Interviewer: The target is a Phage-Barnase-EndoU-ColicinE5/D-RelE like nuclease 3 domain-containing protein: MKYNVKISQKIKEIVGLETSATDILIHEENLEKHMLKSRHQNMIKYIPDITDILNAPDYIGQNKNVKTESFEVIKVLADNVLVAVKLDKKNNYFFVASVYDVTNSKLNHMKRNGRIKPFDKTMDK

The starting binder is a nanobody: QLQLVESGGGLVQAGGSMRLSCAASRNIRYTSVGWHRQAPGKQRELVAKIDYRGTDYADSVKGRFTISRDNTKNTVYLQMNSLKVEDTAVYYCAAYRSLDNRYYWGQGTQVTVSS

Predicted starting complex, target first:
């Protein structure tokens, strides 16, 4: 199944996205295949939740090691669910590149080093 | 948010067959979906479950009931064959959502098996 989620202008401003692209493509079968290859099979249960996570995450940030425009969101549930979003430069759209869990230790490190910041406080109008 | 609507119940003679449908308002490909039933005076019990990895059945229905999914229609089916009077119950469709760690239930459909 393929569908799109709209990127809010506030997300683009918070993470400094320059592109005019407004949609995030979720291609569930391609995402599933990537997650299996990357040994993230334990997180496949969260694929149905991606839209809600993207619309109301707990944290937002960027992985500075990603060479294309990108951002990530984290929702704190029973797992700390990270959704990684990347720009496809060739086709000028964002897509969900992966979903994986983050340990509490890693989450705290990402907060301390400024890689992520609270999302709902920054999205409050 | 996630809504489930059961259909296909009714009256059927023992030895007969019936198919129940559970239509979901969202994509359920990666969602755990189950059929449960509750007979009068009894506790609700899981009958069959389907998720990403496969299917599972209660011992009382193995070989007679088949759960399946059509992801293009966001619908889960329960094919019930060789029906017995003791299969008489209200049948409920339920889906588990990992996001909020809870089950979402349909309204139920009555299945009555007459001898």
């Amino acid at each position: 199944m393929k569908y799109n989620v709209k990127i809010s202008q506030k997300i683009k401003e918070i993470v400094g996205l320059e592109t005019s692209a407004t949609d995030i493509l979720i291609h569930e079968e391609n995402l599933e295949k990537h997650m299996l290859k990357s040994r993230h099979q334990n997180m496949i249960k969260y694929i149905p939740d991606i839209t809600d996570i993207l619309n109301a995450p707990d944290y937002i940030g960027q992985n500075k090691n990603v060479k294309t425009e990108s951002f990530e969101v984290i929702k704190v549930l029973a797992d700390n669910v990270l959704v990684a979003v990347k720009l496809d430069k060739k086709n000028n759209y964002f897509f969900v590149a992966s979903v994986y869990d983050v340990t509490n230790s890693k989450l705290n490190h990402m907060k301390r080093n400024g890689r992520i910041k609270p999302f709902d406080k920054t999205m409050d109008k | 948010q996630l809504q489930l609507v059961e259909s296909g119940g009714g009256l059927v003679q023992a030895g007969g067959s019936m198919r129940l449908s559970c239509a979901a308002s969202r994509n359920i490909r990666y969602t755990s979906v189950g059929w449960h039933r509750q007979a009068p005076g009894k506790q609700r019990e899981l009958v069959a479950k389907i998720d990403y990895r496969g299917t599972d059945y209660a011992d009382s229905v193995k070989g007679r009931f088949t759960i399946s999914r059509d992801n293009t229609k966001n619908t889960v089916y329960l094919q019930m064959n060789s029906l017995k009077v003791e299969d008489t119950a209200v049948y409920y469709c339920a889906a588990y959502r990992s996001l909020d760690n809870r089950y979402y239930w349909g309204q139920g459909t009555q299945v009555t098996v007459s001898s």

With residues numbered sequentially along each chain, where do the two meet?

Designer: On a mostly helical, acid-rich surface. In the binder's CDR1 loop, Arg26 and Arg29 pair with target Asp52 and Glu29, while Asn27 and Tyr30 meet target Glu28. Tyr52 in CDR2 lies against target Glu32 and Ile44, and Arg97, Ser98 and Leu99 in CDR3 cover target Tyr46, Asp49, Asp52 and Leu77. All structures and binding outcomes here are computed, not measured.

Interviewer: The first round is S98E, at a serine resting against target Tyr46. What happens?

Designer: It is predicted to be neutral, so the baseline stays. Glutamate touches target Lys45 as well as Tyr46, with no evident benefit.

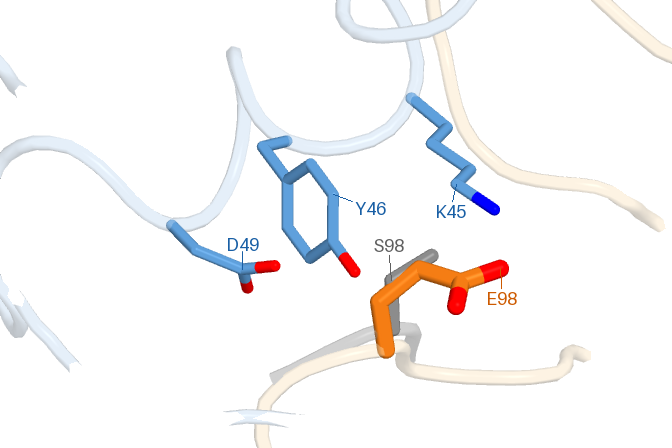
S98E near target Lys45, Tyr46 and Asp49, with the old side chain gray, the new one orange and target residues blue. These views use one predicted model apiece and draw its polar contacts as dashes; the text follows the consensus of the predictions, so the two can differ.

Interviewer: What about R26N, where arginine forms a salt bridge with target Asp52?

Designer: That variant is predicted to bind more weakly, and its placement on the target is uncertain. Asparagine is shorter and uncharged, so it probably cannot replace the charge pair.

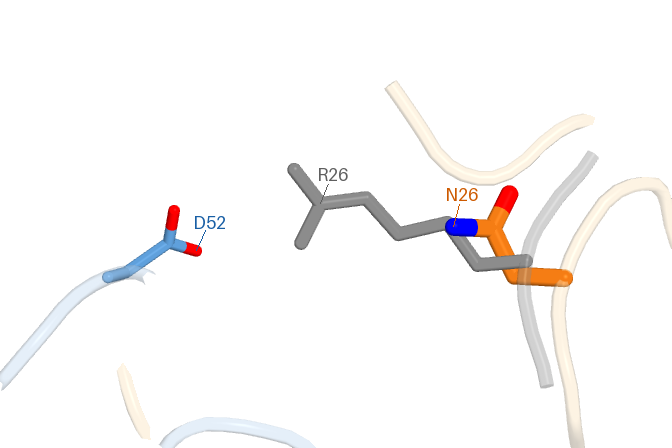
R26N beside target Asp52.

Interviewer: Binder Tyr30 lies against target Glu28, Glu32, Ile44, Ile47 and Pro48, and hydrogen-bonds to Glu32. How does Y30R fare?

Designer: It is predicted to impair binding severely, and no reliable bound structure emerges. Arginine could complement the glutamates, but may suit the nonpolar isoleucines and proline poorly.

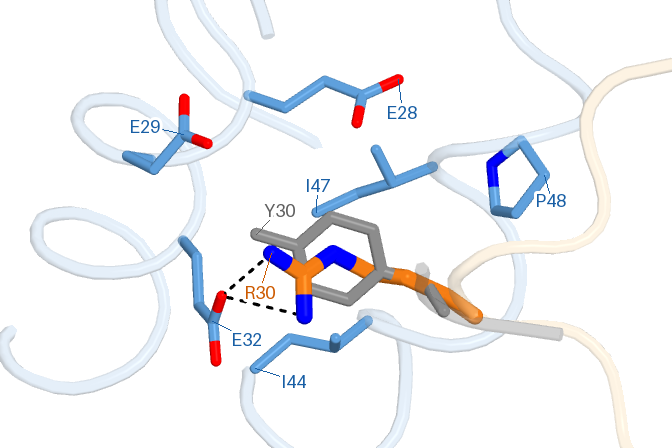
Y30R among target Glu28, Glu32, Ile44, Ile47 and Pro48.

Interviewer: And Y52K? This tyrosine also hydrogen-bonds to target Glu32 and touches Ile44.

Designer: The mutation is computed to be unfavorable. Its contacts are unclear, but a flexible lysine plausibly covers target Ile44 less well than a ring does.

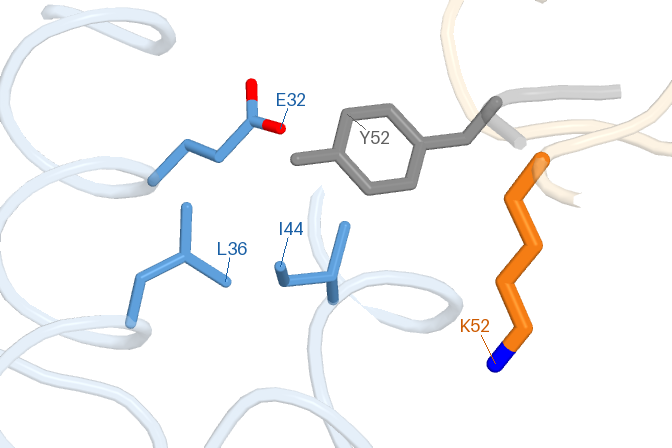
Y52K near target Glu32, Leu36 and Ile44.

Interviewer: Back at the serine against target Tyr46, what does S98V do?

Designer: It is predicted to be deleterious, with no dependable binding geometry. Valine branches close to the backbone, which may be awkward in this loop.

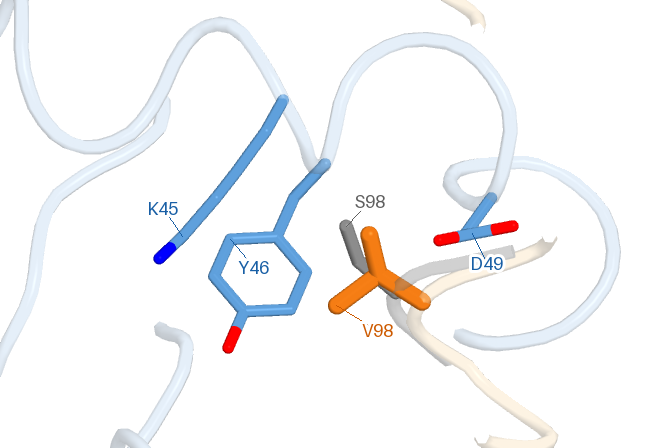
S98V near target Lys45, Tyr46 and Asp49.

Interviewer: Y30V replaces the ring between the target's glutamates and isoleucines. What follows?

Designer: The variant is predicted to bind much more weakly and cannot be placed with confidence. Valine is nonpolar, but probably too short to fill the space, and it cannot hydrogen-bond to target Glu32.

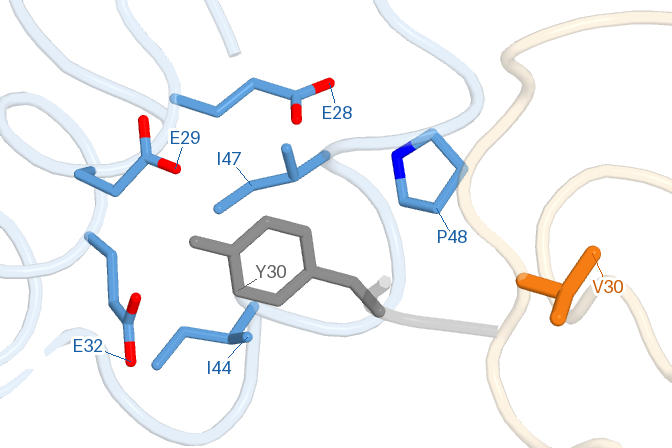
Y30V laid onto the baseline pose, near target Glu32, Ile44 and Ile47.

Interviewer: How about R29S, at the arginine that forms a salt bridge with target Glu29?

Designer: This is predicted to improve binding and becomes the baseline. Ser29 hydrogen-bonds to target Glu28. Binder Asn27 now touches target Pro48 and binder Tyr52 reaches target Lys45, while Tyr30 loses target Pro48 and Arg97 loses its bridge to target Asp49. A small polar residue may let the loop settle better, though so many shifts obscure the cause.

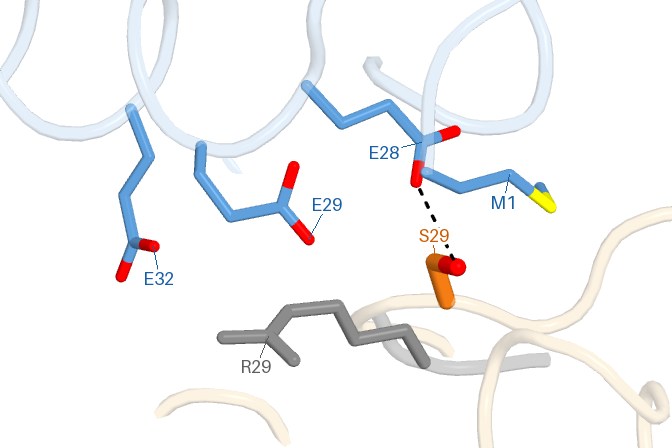
R29S near target Met1, Glu28, Glu29 and Glu32.

Interviewer: On that baseline, Ser98 still touches target Tyr46. What comes of S98D?

Designer: It is computed to be unfavorable. Aspartate keeps that contact and forms a salt bridge with target Lys45, and binder Tyr30 and Arg97 regain their lost contacts. However, binder Leu99 loses its backbone hydrogen bond to target Asp49. That loss, or repulsion from Asp49, may outweigh the gains.

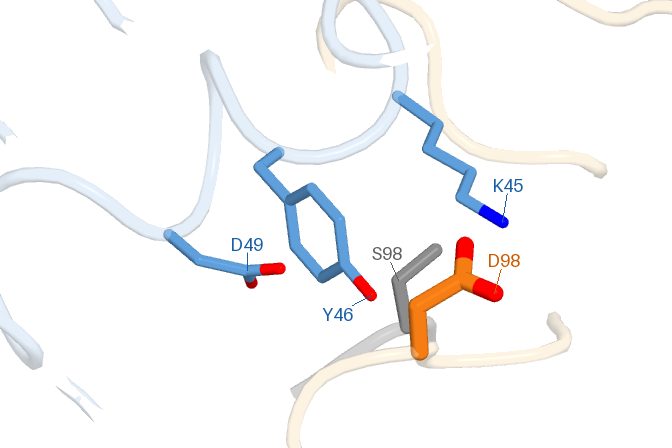
S98D near target Lys45, Tyr46 and Asp49.

Interviewer: And Y30N, where the baseline tyrosine meets target Glu28, Glu32, Ile44 and Ile47?

Designer: It is predicted to be strongly deleterious, leaving the bound arrangement uncertain. Asparagine can form hydrogen bonds, but likely lacks the reach and nonpolar surface needed here.

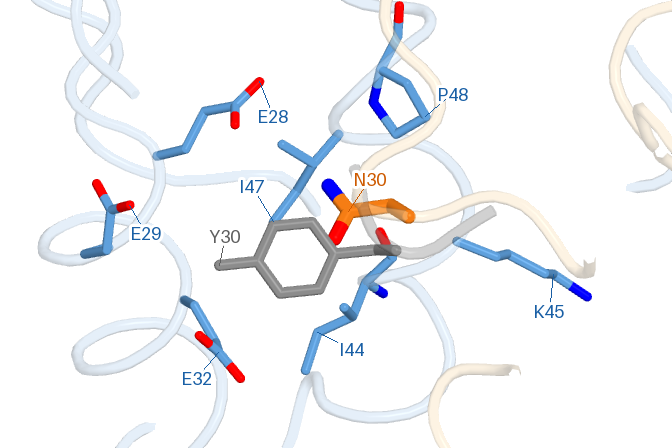
Y30N laid onto the baseline pose, near target Glu32, Ile44 and Ile47.

Interviewer: Binder Leu99 contacts target Asp49, Asp52 and Leu77, with that backbone bond to Asp49. What does L99A do?

Designer: It is predicted to impair binding greatly. There is no trustworthy structure to inspect, but alanine retains the backbone groups, which suggests that leucine's side chain matters in itself.

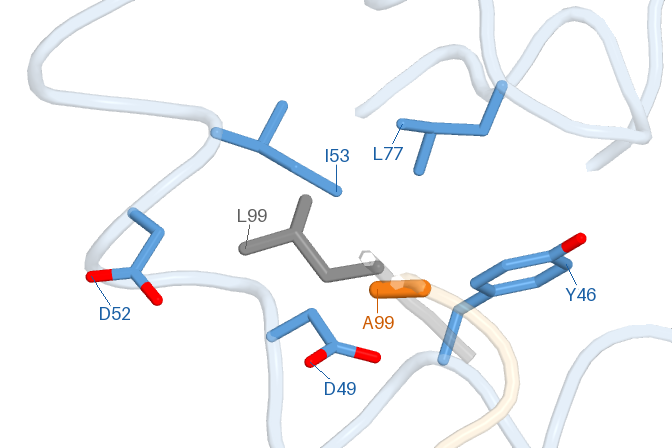
L99A near target Asp49, Asp52, Ile53 and Leu77.

Interviewer: What about L99E, at the same leucine beside target Leu77?

Designer: This too is predicted to bind far more weakly, without a settled position on the target. Glutamate would put negative charge near two target aspartates and offer Leu77 a poor partner.

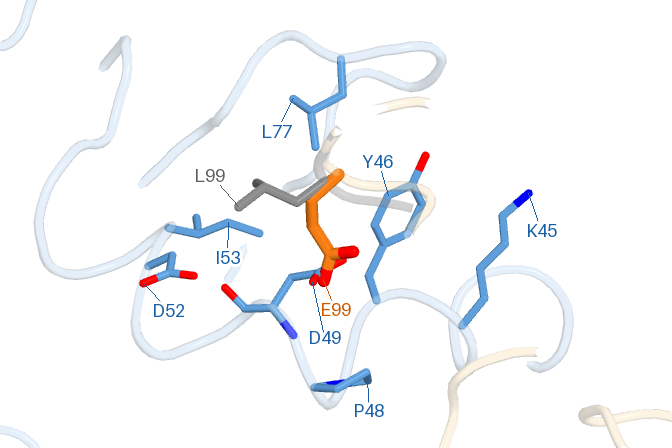
L99E laid onto the baseline pose, near target Asp49, Asp52 and Leu77.

Interviewer: Binder Arg97 currently forms a salt bridge with target Asp52. How does R97S turn out?

Designer: It is computed to be highly unfavorable. The new contacts cannot be assigned, but losing both charge and reach is the likely cause.

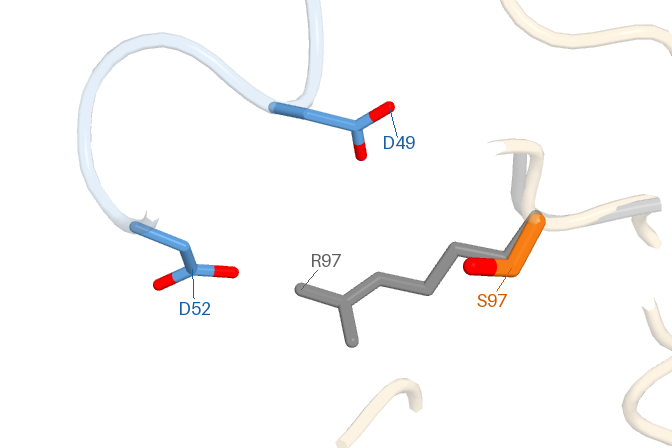
R97S beside target Asp49 and Asp52.

Interviewer: And R97H, at that same partner of target Asp52?

Designer: Histidine is also predicted to be severely deleterious, with no clear bound structure. It is shorter than arginine and mostly uncharged at neutral pH, so it probably cannot sustain the bridge.

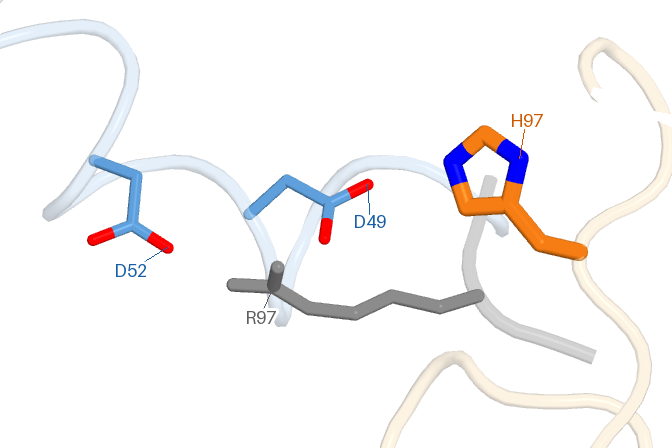
R97H laid onto the baseline pose, beside target Asp49 and Asp52.

Interviewer: The next round is S98Y, again at the serine touching target Tyr46. What is the result?

Designer: The variant is predicted to bind more tightly, and Tyr98 joins Ser29 in the baseline. The ring lies against target Lys45 and Tyr46. Binder Tyr30 recovers target Pro48, Arg97 again bridges to target Asp49, and Leu99 reaches target Lys75, though Asn27 lets go of target Pro48. The broad ring may help seat the whole loop.

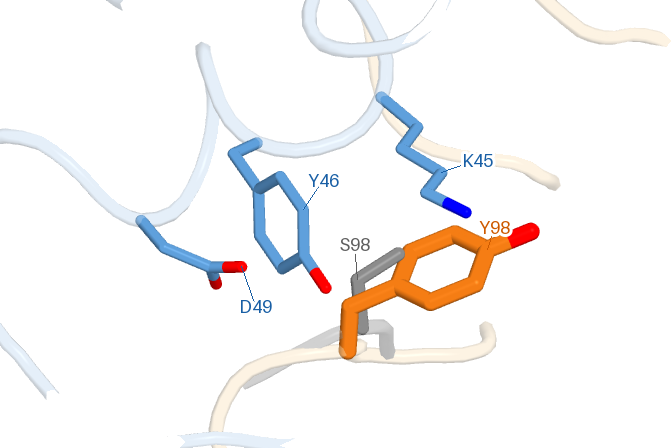
S98Y near target Lys45, Tyr46 and Asp49.

Interviewer: With Tyr30 back against target Pro48 and still bonded to Glu32, what does Y30M do?

Designer: It is predicted to impair binding. Methionine keeps contact with target Glu28, Glu32, Ile47 and Pro48, but loses Ile44 and the hydrogen bond. A long nonpolar chain seems to do only part of tyrosine's job.

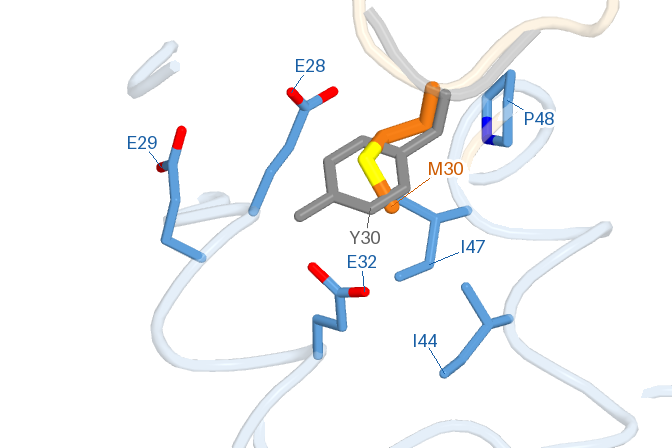
Y30M among target Glu28, Glu32, Ile44, Ile47 and Pro48.

Interviewer: And Y30Q, starting from those same tyrosine contacts?

Designer: That is computed to be very unfavorable, and its placement is unresolved. Glutamine is about as long as methionine but polar, so the larger penalty suggests that nonpolar surface matters here.

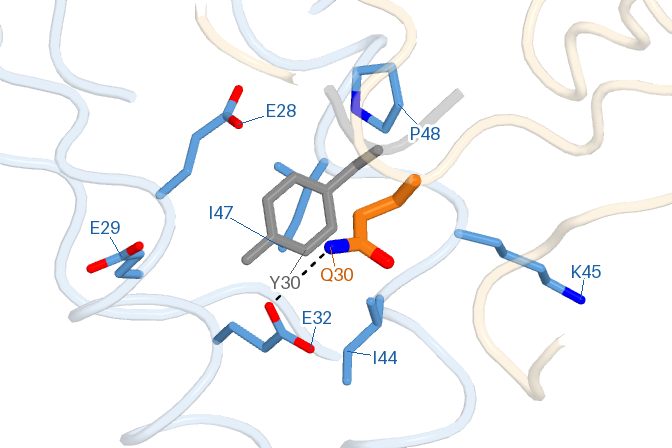
Y30Q among target Glu28, Glu32, Ile44, Ile47 and Pro48.

Interviewer: Thr31 in CDR1 only grazes target Pro48. What about T31V?

Designer: It is predicted to be neutral and is not carried forward. Swapping the hydroxyl for a methyl gives firmer contact with Pro48, apparently too little to matter.

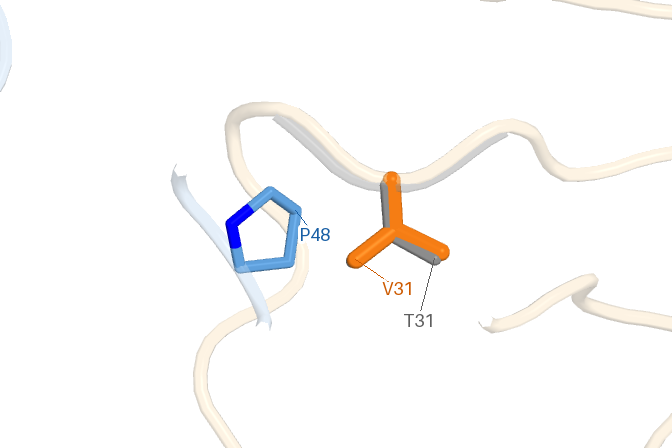
T31V beside target Pro48.

Interviewer: Y98V changes the ring against target Lys45 and Tyr46. How does it fare?

Designer: This variant is predicted to bind much more weakly. Valine still touches both residues, while binder Leu99 loses target Lys75 and binder Asn27 gains a hydrogen bond to target Tyr3. Those shifts hardly explain so large an effect. Since valine also falls behind serine, its branched shape may be at fault.

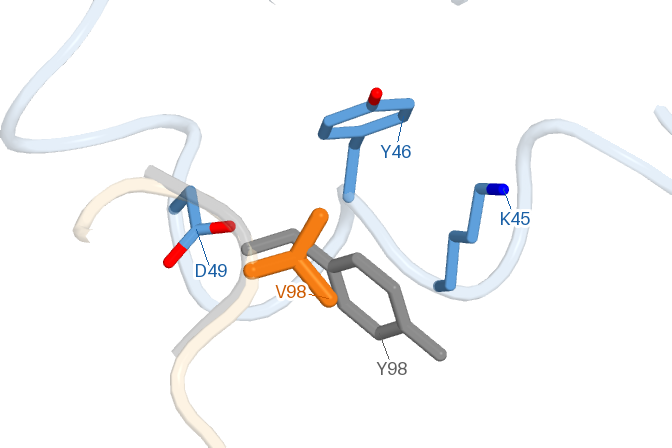
Y98V near target Lys45, Tyr46 and Asp49.

Interviewer: What about N101G, at a CDR3 asparagine with no consistent target contact?

Designer: It is predicted to be neutral, so Asn101 stays. Glycine makes no lasting contact either, as fits a position outside the interface.

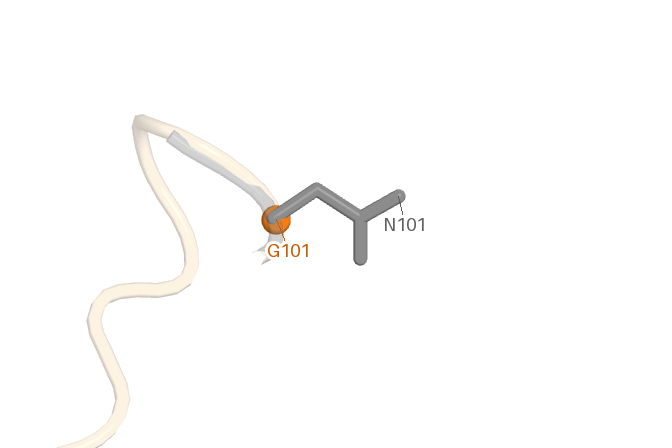
N101G, with no target residue close enough to be drawn.

Interviewer: Which design comes out best overall?

Designer: R29S/S98Y, which is predicted to bind far more tightly than the start, with moderate confidence in its modelled interface. Its sequence is: QLQLVESGGGLVQAGGSMRLSCAASRNISYTSVGWHRQAPGKQRELVAKIDYRGTDYADSVKGRFTISRDNTKNTVYLQMNSLKVEDTAVYYCAAYRYLDNRYYWGQGTQVTVSS

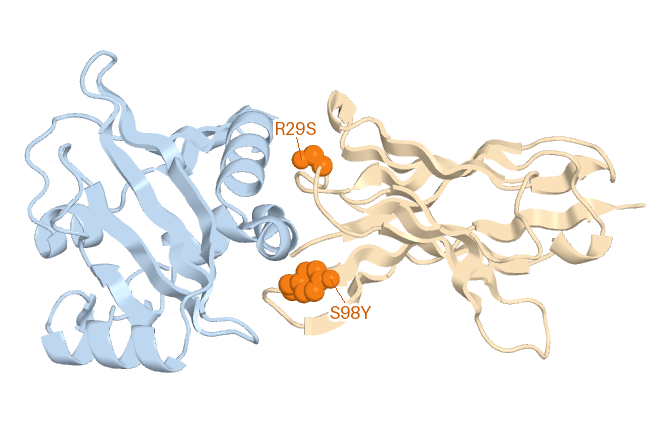
The final complex, with the target pale blue, the binder pale orange and the R29S/S98Y side chains as orange spheres.

Interviewer: So what does this target want from a binder?

Designer: The predictions favor an interface built on binder Tyr30, Arg97 and Leu99. Tyr30 supplies a ring for the target's Ile44, Ile47 and Pro48 patch, plus a hydrogen bond to Glu32. Arg97 offers a long, positive side chain to target Asp49 and Asp52, and Leu99 brings nonpolar bulk to target Leu77. In support, they favor Arg26 facing target Asp52, Tyr52 against target Ile44, a small polar serine at binder position 29, and tyrosine at 98 against target Lys45 and Tyr46. Binder positions 31 and 101 tolerate the mutations tried.

They disfavor replacing Tyr30, shrinking Leu99 or making it acidic, giving up Arg26 or Arg97, and putting valine or aspartate at 98. Charge alone is a poor guide on this acidic surface: the predictions favor positive side chains facing the target's aspartates, but tyrosines where its glutamates border nonpolar residues.